Interviewer: The target is a haemin-degrading HemS/ChuX domain-containing protein from Enterobacteriaceae: MTDVHQFFGLLRKYQLSRQQAFRLVSDDLACRVDRHALPSLLETVRGEGNEIMIFVGNRGCVQIFTGALEKLAPMRGWLNIFNTTFTLHLREESVDEVWVTRKPTSDGHVTSVELFAKDGTQIAQLYGQRSGAPSRRNGASSRPPDP

The starting antibody Fv, numbered sequentially along each chain, is: VH: EVQLVESGGGLIQPGGSLRLSCAASGLIHPFAGMSWVRQAPGKGLEWVSVIFGKTTIYYADSVKGRFTISRDNSKNTLYLQMNSLRAEDTAVYYCARSRNGIMSWGQGTLVTVSS VL: DIQMTQSPSSLSASVGDRVTITCQASQDISNRLNWYQQKPGKAPKLLIYDASSLHTGVPSRFSGSGSGTDFTFTISSLQPEDIATYYCQQHYSNPYTFGQGTRLEIK

Computed backbone of the complex, before any changes:
């Protein structure tokens, strides 16, 4: 995953946490949004119908889902994804920070939503195509030109 | 840095309606929280309503059922429809963009509800 | 809703004095507390965010501390231009509520 290699390079070069790196880049590359906007963010993803990847894991494993979101159901502090072969139950109170990132590609960008707990533990990552427009994911890894 | 300009305030009789607008100049993330906060003369700040995206909306109990918040992201504009106005709604109404809880404030627009 | 209680409601101090204002939340709000300054006829101005972080351009005499339920805002050496009303605001949970305010005057 080319974006992961670029990001690891940044973290290692400056010995930064993922969230510290996000705070240092420009707003158009990484933007922290209110965690209370998370239901609207996910509903936008579901409504667009684009295939996304969802990463949920810990130090020992990562579970990966690829597909479009079929059903999104908020229930008393839980935000639930109900797909035919995939179920995710997300406790909203566990989410401290929500970051929306745009990672450059050769002629576009890849949007991600990254969720963090209060202690900095990464809860989940969602990767997709550009919102509202088709984009081509490029396999070549490159750092964007600074504006 | 975003700049926020409220408009639509004025003098209105009790029971009347007003629509406030807040135009943003500068980039606002579509999912940043947009809020209305009011301040009655000589009083403190009172949160009125907030919207995140298009569908996550909260109201203060004092305005539920009378006020409606909305936003038009294509116009970079926040609205507050105020119906069934009462004397106690008299206040300066501020538009605010919250990003990670940090509010950027407009200069406010005065709403006076008086016979 | 999370209630925010400021103390004192008003305060009178001399130029050069150390000024302390406190804010107590009705529940644990982590570090999700901001401090605003409001001068008469003006919109509130952010001074401190997330309990202790100084906003860009704010003089270093302003500081904040605390976490959980108890928070403190300090002006290390009061200046004449610091006459204002100060508000704390939590942004841990909607609605993002404010303290009732502390009016600061110069003796």
């Amino acid at each position: 995953m080319t974006d992961v290699h670029q990001f690891f390079g940044l973290l290692r070069k400056y010995q930064l946490s993922r969230q510290q790196a996000f705070r240092l880049v420009s707003d158009d590359l990484a933007c922290r949004v209110d965690r209370h906007a998370l239901p609207s963010l996910l509903e936008t993803v579901r409504g667009e119908g684009n295939e996304i990847m969802i990463f949920v894991g810990n130090r020992g494993c990562v579970q990966i889902f690829t597909g479009a979101l079929e059903k999104l159901a908020p229930m008393r502090g839980w935000l639930n994804i109900f797909n035919t072969t995939f179920t995710l139950h997300l406790r909203e109170e566990s989410v401290d920070e929500v970051w929306v990132t745009r990672k450059p590609t050769s002629d576009g960008h890849v949007t991600s939503v990254e969720l963090f707990a209060k202690d900095g533990t990464q809860i989940a990552q969602l990767y997709g195509q550009r919102s509202g427009a088709p984009s081509r994911r490029n396999g070549a890894s490159s750092r964007p030109p600074d504006p | 840095e975003v700049q926020l300009v409220e408009s639509g305030g004025g003098l209105i009789q009790p029971g009347g309606s007003l629509r406030l607008s807040c135009a943003a100049s500068g980039l606002i993330h579509p999912f940043a929280g947009m809020s209305w906060v009011r301040q009655a003369p000589g009083k403190g700040l009172e949160w009125v309503s907030v919207i995140f995206g298009k569908t996550t909306i909260y109201y203060a109990d004092s305005v539920k059922g009378r006020f409606t918040i909305s936003r038009d992201n294509s116009k970079n504009t926040l609205y507050l429809q105020m119906n069934s106005l009462r004397a106690e709604d008299t206040a300066v109404y501020y538009c605010a963009r919250s990003r990670n809880g940090i509010m950027s404030w407009g200069q406010g627009t005065l709403v006076t509800v008086s016979s | 809703d999370i209630q925010m209680t400021q103390s004192p409601s008003s305060l009178s101090a001399s130029v050069g004095d150390r000024v302390t204002i406190t804010c107590q939340a009705s529940q644990d709000i982590s570090n999700r507390l901001n401090w605003y300054q409001q001068k008469p006829g003006k919109a509130p101005k952010l001074l401190i965010y997330d309990a202790s972080s100084l906003h860009t351009g704010v003089p270093s005499r302003f500081s904040g501390s605390g976490s959980g339920t108890d928070f403190t805002f300090t002006i290390s050496s009061l200046q004449p231009e610091d006459i204002a009303t100060y508000y704390c605001q939590q942004h841990y949970s909607n609605p993002y509520t404010f303290g009732q305010g502390t009016r600061l005057e110069i003796k």

Designer: All structures and binding effects here are computed, not measured, and may be mistaken.

Interviewer: With H: and L: marking the antibody chains and target residues unprefixed, how does H:Gly33→Lys with L:Tyr96→Lys look for binding?

Designer: Very poor; predicted binding deteriorates sharply. H:Gly33 in CDR-H1 has no stable contact, but L:Tyr96 in CDR-L3 lies against His36 and hydrogen-bonds to it and Asp34. The variant has no reliable pose, so losing that ring is only a possible cause.

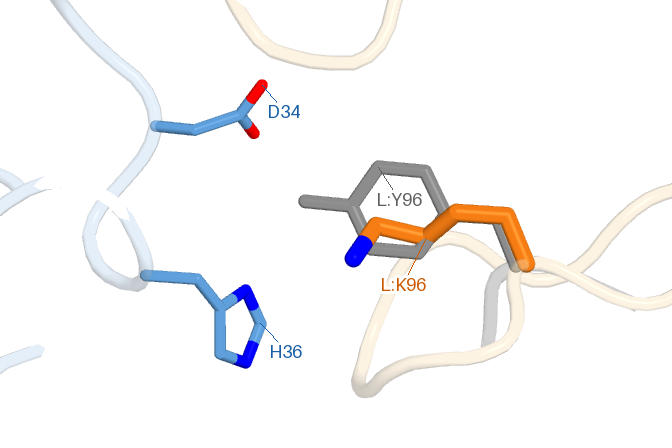
L:Tyr96→Lys overlaid on the earlier pose near Asp34 and His36, with the old side chain gray, the new orange and target residues blue. Only one of the repeated predictions is pictured each time, with dashes for its possible hydrogen bonds; some don't hold up in repeat predictions, and the text doesn't count them.

Interviewer: What is the expected effect of L:Tyr92→Arg with L:Ser93→Thr?

Designer: Essentially none. In CDR-L3, L:Arg92 keeps the backbone hydrogen bond to Arg35 and adds a salt bridge with Glu93, perhaps offset by Arg35's nearby positive charge. L:Thr93, like serine, only grazes the target. The starting design stays.

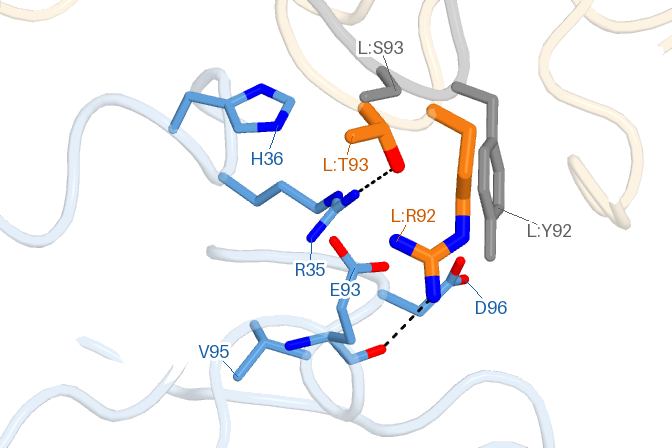
L:Tyr92→Arg and L:Ser93→Thr near Arg35, His36 and Glu93.

Interviewer: Do H:Gly33→Val, H:Asn100→Thr and L:Arg32→Ile strengthen binding?

Designer: No, predicted binding gets weaker. H:Asn100 in CDR-H3 rests against the target's Arg32, and L:Arg32 in CDR-L1 forms a salt bridge with Asp96. Isoleucine cannot make that bridge, but without a dependable pose the cause is uncertain.

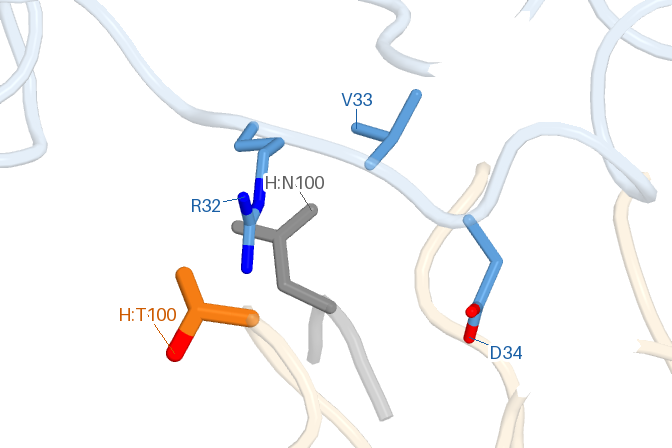
H:Asn100→Thr overlaid on the earlier pose near the target's Arg32, Val33 and Asp34.

Interviewer: How do H:His29→Ile, H:Phe52→Asn and L:Ser93→Ile look?

Designer: Far weaker in the prediction, with no trustworthy pose. H:His29 in CDR-H1 originally touches Cys31 and Val100, while H:Phe52 in CDR-H2 covers Asp34, His36 and Ala37. Small, polar asparagine probably cannot replace that broad ring.

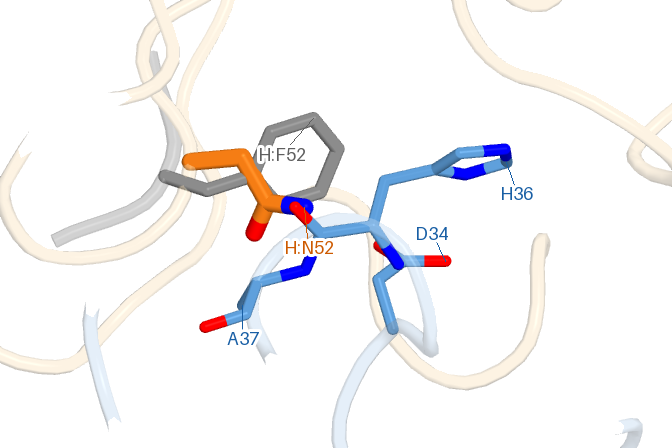
H:Phe52→Asn overlaid on the earlier pose near Asp34, His36 and Ala37.

Interviewer: What should I expect from H:Phe52→Tyr with H:Asn100→Leu?

Designer: Greatly enhanced predicted binding, making this the best design so far. Tyrosine keeps the ring contacts and adds a hydrogen bond to Asp34, while leucine offers the target's Arg32 a more hydrophobic surface. The pose shifts, and H:Arg99 gains hydrogen bonds to the backbone of Arg32 and Asp34. Either swap could be responsible.

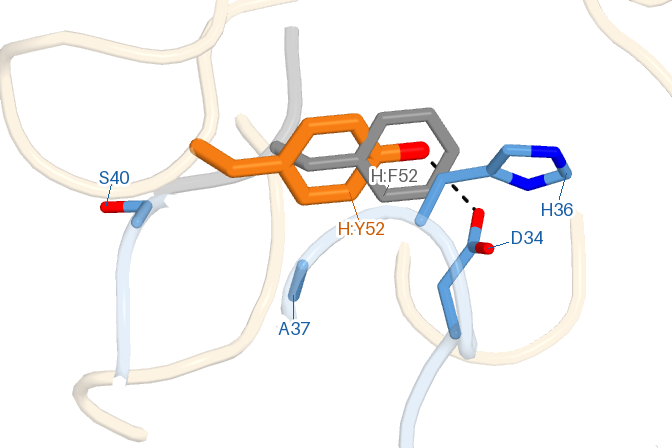
H:Phe52→Tyr near Asp34, His36, Ala37 and Ser40.

Interviewer: Do H:Phe31→Lys, H:Tyr52→Ile and H:Arg99→Phe strengthen binding?

Designer: No, predicted binding gets much weaker, and no convincing pose emerges. The swaps remove the CDR-H1 ring against Val33 and Leu41, the ring over His36 and Ala37, and the CDR-H3 arginine along Cys31 to Asp34. Lysine seems ill suited to that first, hydrophobic patch.

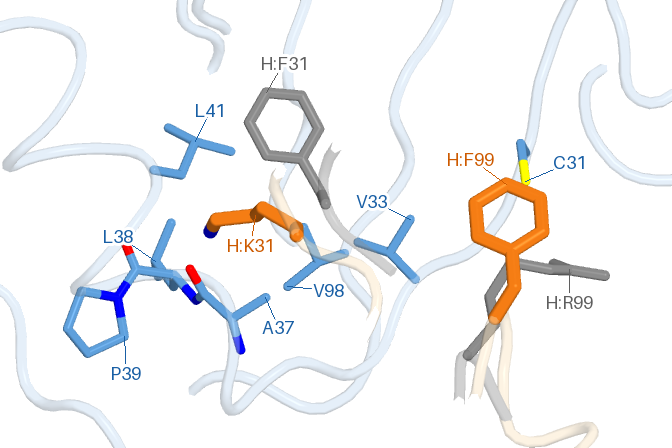
H:Phe31→Lys and H:Arg99→Phe overlaid on the earlier pose near Cys31, Val33 and Leu41.

Interviewer: How does H:Thr56→Phe with L:Pro95→Arg look?

Designer: Promising: predicted binding improves, and both swaps carry forward. In CDR-H2, H:Phe56 trades a hydrogen bond to Ser40 for packing across helical Pro39, Ser40 and Glu43. That broader coverage may explain the gain, since CDR-L3 position 95 makes no lasting contact either way. H:Tyr52 loses its Asp34 hydrogen bond, which suggests it is dispensable.

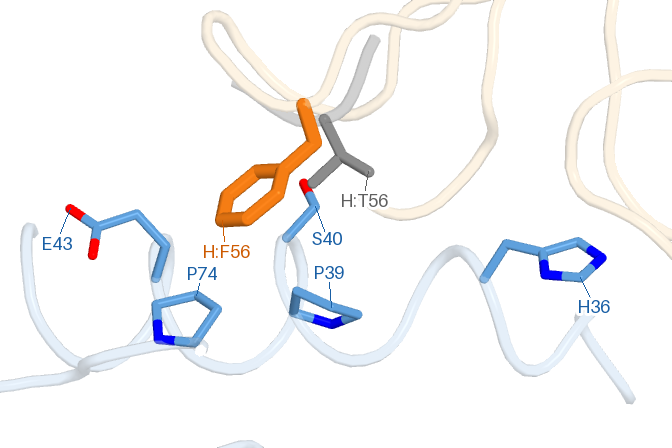
H:Thr56→Phe near Pro39, Ser40 and Glu43.

Interviewer: What is the expected effect of L:Asp50→Tyr with L:Tyr92→Phe?

Designer: Greatly diminished binding is expected. L:Asp50 in CDR-L2 forms a salt bridge with the target's Arg32; tyrosine packs and hydrogen-bonds there but supplies no negative charge. That may outweigh L:Phe92's new contacts with Arg35 and Glu93. H:Arg99 also loses its salt bridge with Asp27.

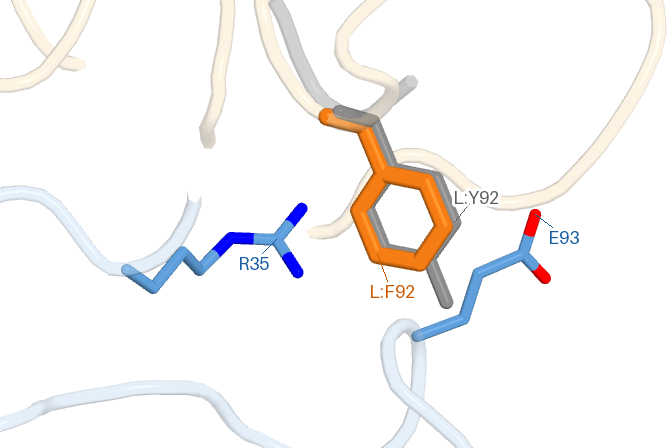
L:Tyr92→Phe near Arg35 and Glu93, with the old binder overlaid on the new pose.

Interviewer: Do H:Arg99→His and L:His91→Arg strengthen binding?

Designer: No, the model has it much weaker. H:Arg99 reaches Asp27 and runs along Cys31 to Asp34, whereas the shorter histidine merely brushes Asp34. In CDR-L3, L:Arg91 keeps a backbone bond to His36 but loses histidine's hydrogen bond and packing with Asp34. Both losses may matter.

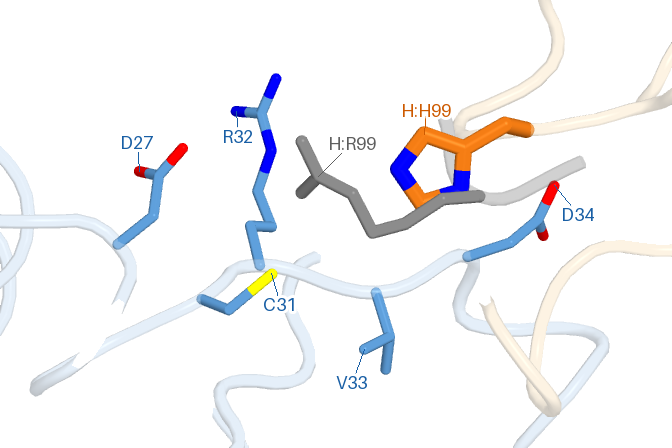
H:Arg99→His near Asp27 and Cys31 to Asp34.

Interviewer: How does H:Pro30→Lys with H:Arg99→Lys look?

Designer: Poor; predicted binding deteriorates. H:Lys30 gives a previously unengaged CDR-H1 position a salt bridge with Glu48, but H:Lys99 retains only the backbone bond to Asp34. Positive charge alone apparently cannot replace arginine's reach and branched hydrogen-bonding tip.

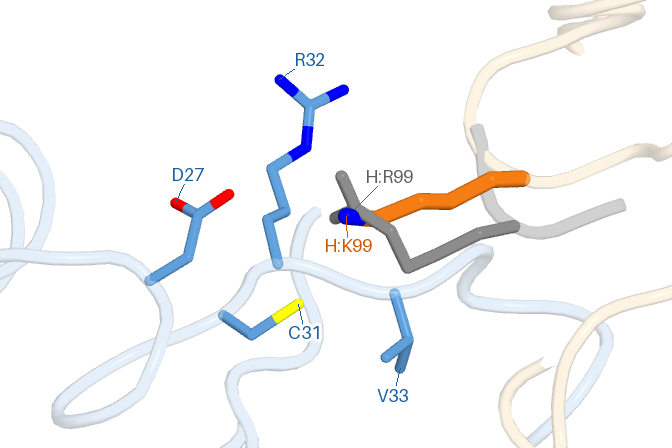
H:Arg99→Lys near the target's Asp27, Cys31, Arg32 and Val33.

Interviewer: What should I expect from H:Ser98→Val, L:Tyr92→Gln and L:Asn94→Arg?

Designer: Enhanced predicted binding, so this becomes the best design so far. In CDR-L3, L:Asn94 only rests against His36; arginine also hydrogen-bonds to its backbone, reaches Pro39 and forms a salt bridge with Glu92. L:Gln92 makes backbone bonds to Arg35 and His36, while H:Val98 in CDR-H3 just grazes Asp34. The pose shifts, and H:Arg99 loses Asp27. L:Arg94 is a plausible contributor, though not isolated.

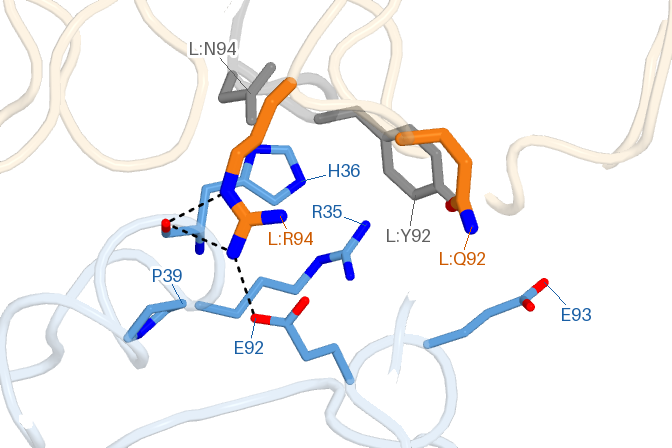
L:Asn94→Arg and L:Tyr92→Gln near Arg35, His36, Pro39 and Glu92.

Interviewer: Do H:Leu100→Ser and L:Arg32→Phe strengthen binding?

Designer: No, computed binding gets much weaker. Serine keeps the backbone bond to Asp34 but loses leucine's packing against it and the target's Arg32. L:Phe32 touches Arg35 and Asp96 without the salt bridge. Removing the like charge beside Arg35 apparently does not compensate.

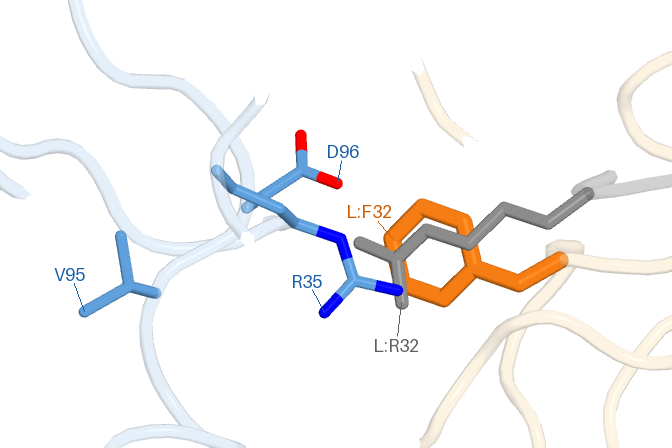
L:Arg32→Phe near Arg35, Val95 and Asp96.

Interviewer: How does H:Leu100→Thr with L:Arg32→Ser look?

Designer: Very poor; predicted binding falls steeply. Threonine still touches the target's Arg32 but no longer packs against Asp34. L:Ser32 hydrogen-bonds to Arg35, yet the Asp96 bridge is gone again. Since both positions change together again, their effects remain entangled.

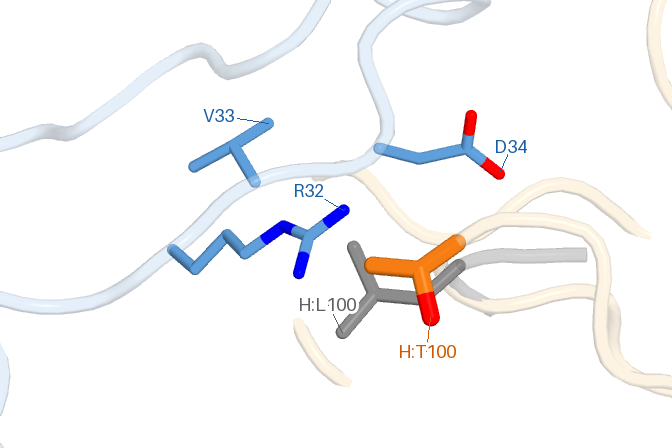
H:Leu100→Thr near the target's Arg32, Val33 and Asp34.

Interviewer: What is the expected effect of H:Gly101→Lys with L:Arg94→Val?

Designer: A large predicted loss. In CDR-H3, H:Gly101's backbone bond to Asp34 disappears, and lysine brings positive charge near the target's Arg32, probably causing repulsion. Valine keeps only the packing against His36, giving up Pro39, the hydrogen bond and the Glu92 bridge.

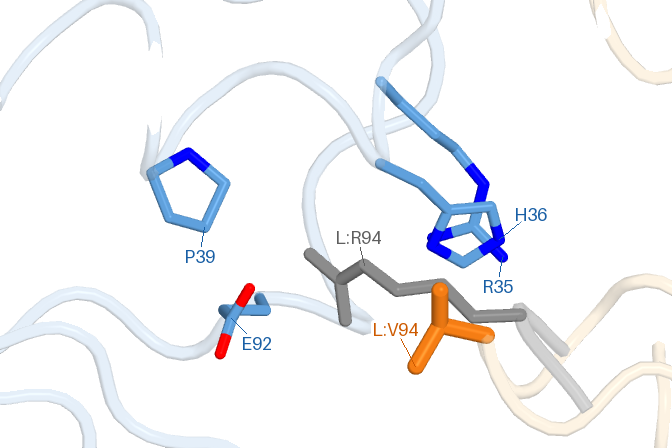
L:Arg94→Val near His36, Pro39 and Glu92.

Interviewer: Do H:Phe31→Tyr, H:Val98→Asn and L:Arg94→His strengthen binding?

Designer: No, predicted binding gets weaker. H:Tyr31 gains a hydrogen bond to Thr44 but leaves Val33, and H:Asn98 stays marginal. L:His94 touches only His36, so losing arginine's reach is again a likely cost.

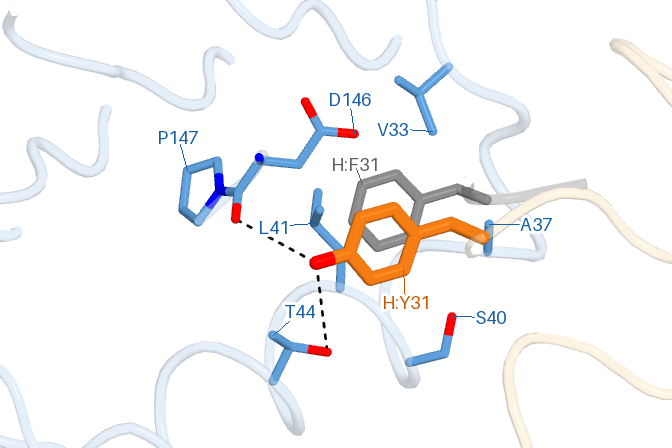
H:Phe31→Tyr near Val33, Ser40, Leu41 and Thr44.

Interviewer: How does H:Tyr52→His with L:Arg94→Asp look?

Designer: Much worse for predicted binding, with no credible pose. Histidine offers His36 and Ala37 a smaller, more polar ring, and aspartate would put negative charge where arginine pairs with Glu92. Either could disrupt the interface.

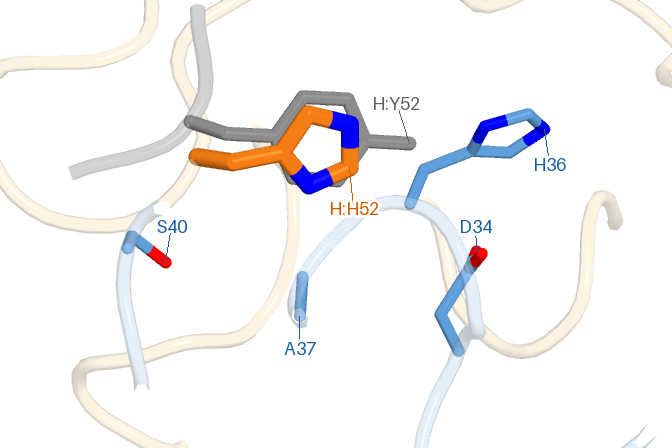
H:Tyr52→His overlaid on the earlier pose near Asp34, His36, Ala37 and Ser40.

Interviewer: Which design is best overall?

Designer: The one carrying H:Phe52→Tyr, H:Thr56→Phe, H:Ser98→Val, H:Asn100→Leu, L:Tyr92→Gln, L:Asn94→Arg and L:Pro95→Arg. Its modelled interface is confident, and its predicted binding is far better than at the start.

Its sequence is: VH: EVQLVESGGGLIQPGGSLRLSCAASGLIHPFAGMSWVRQAPGKGLEWVSVIYGKTFIYYADSVKGRFTISRDNSKNTLYLQMNSLRAEDTAVYYCARVRLGIMSWGQGTLVTVSS VL: DIQMTQSPSSLSASVGDRVTITCQASQDISNRLNWYQQKPGKAPKLLIYDASSLHTGVPSRFSGSGSGTDFTFTISSLQPEDIATYYCQQHQSRRYTFGQGTRLEIK

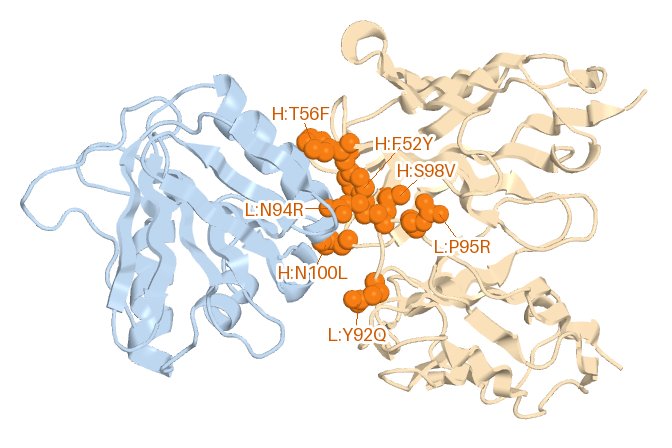
The final complex, with the target pale blue, the binder pale orange and side chains that differ from the start as orange spheres.

Interviewer: What does this target want from a binder?

Designer: The predictions favor covering its stretch from Arg32 to Glu43 with aromatic rings: H:Phe31 against Val33 and Leu41, H:Tyr52 and L:Tyr96 against His36, and H:Phe56 over Pro39 and Ser40. In CDR-H3, they favor arginine at H:99 for the backbone of the target's Arg32, hydrophobic leucine at H:100, and glycine at H:101, the latter two bonding to Asp34 through their backbones. L:Arg32 and L:Arg94 supply long, positive side chains for Asp96 and Glu92.

They disfavor replacing those rings with small or charged residues, shortening those arginines, removing L:Asp50's negative charge, and placing lysine beside the target's Arg32. Because every variant combines swaps, each individual preference remains an inference.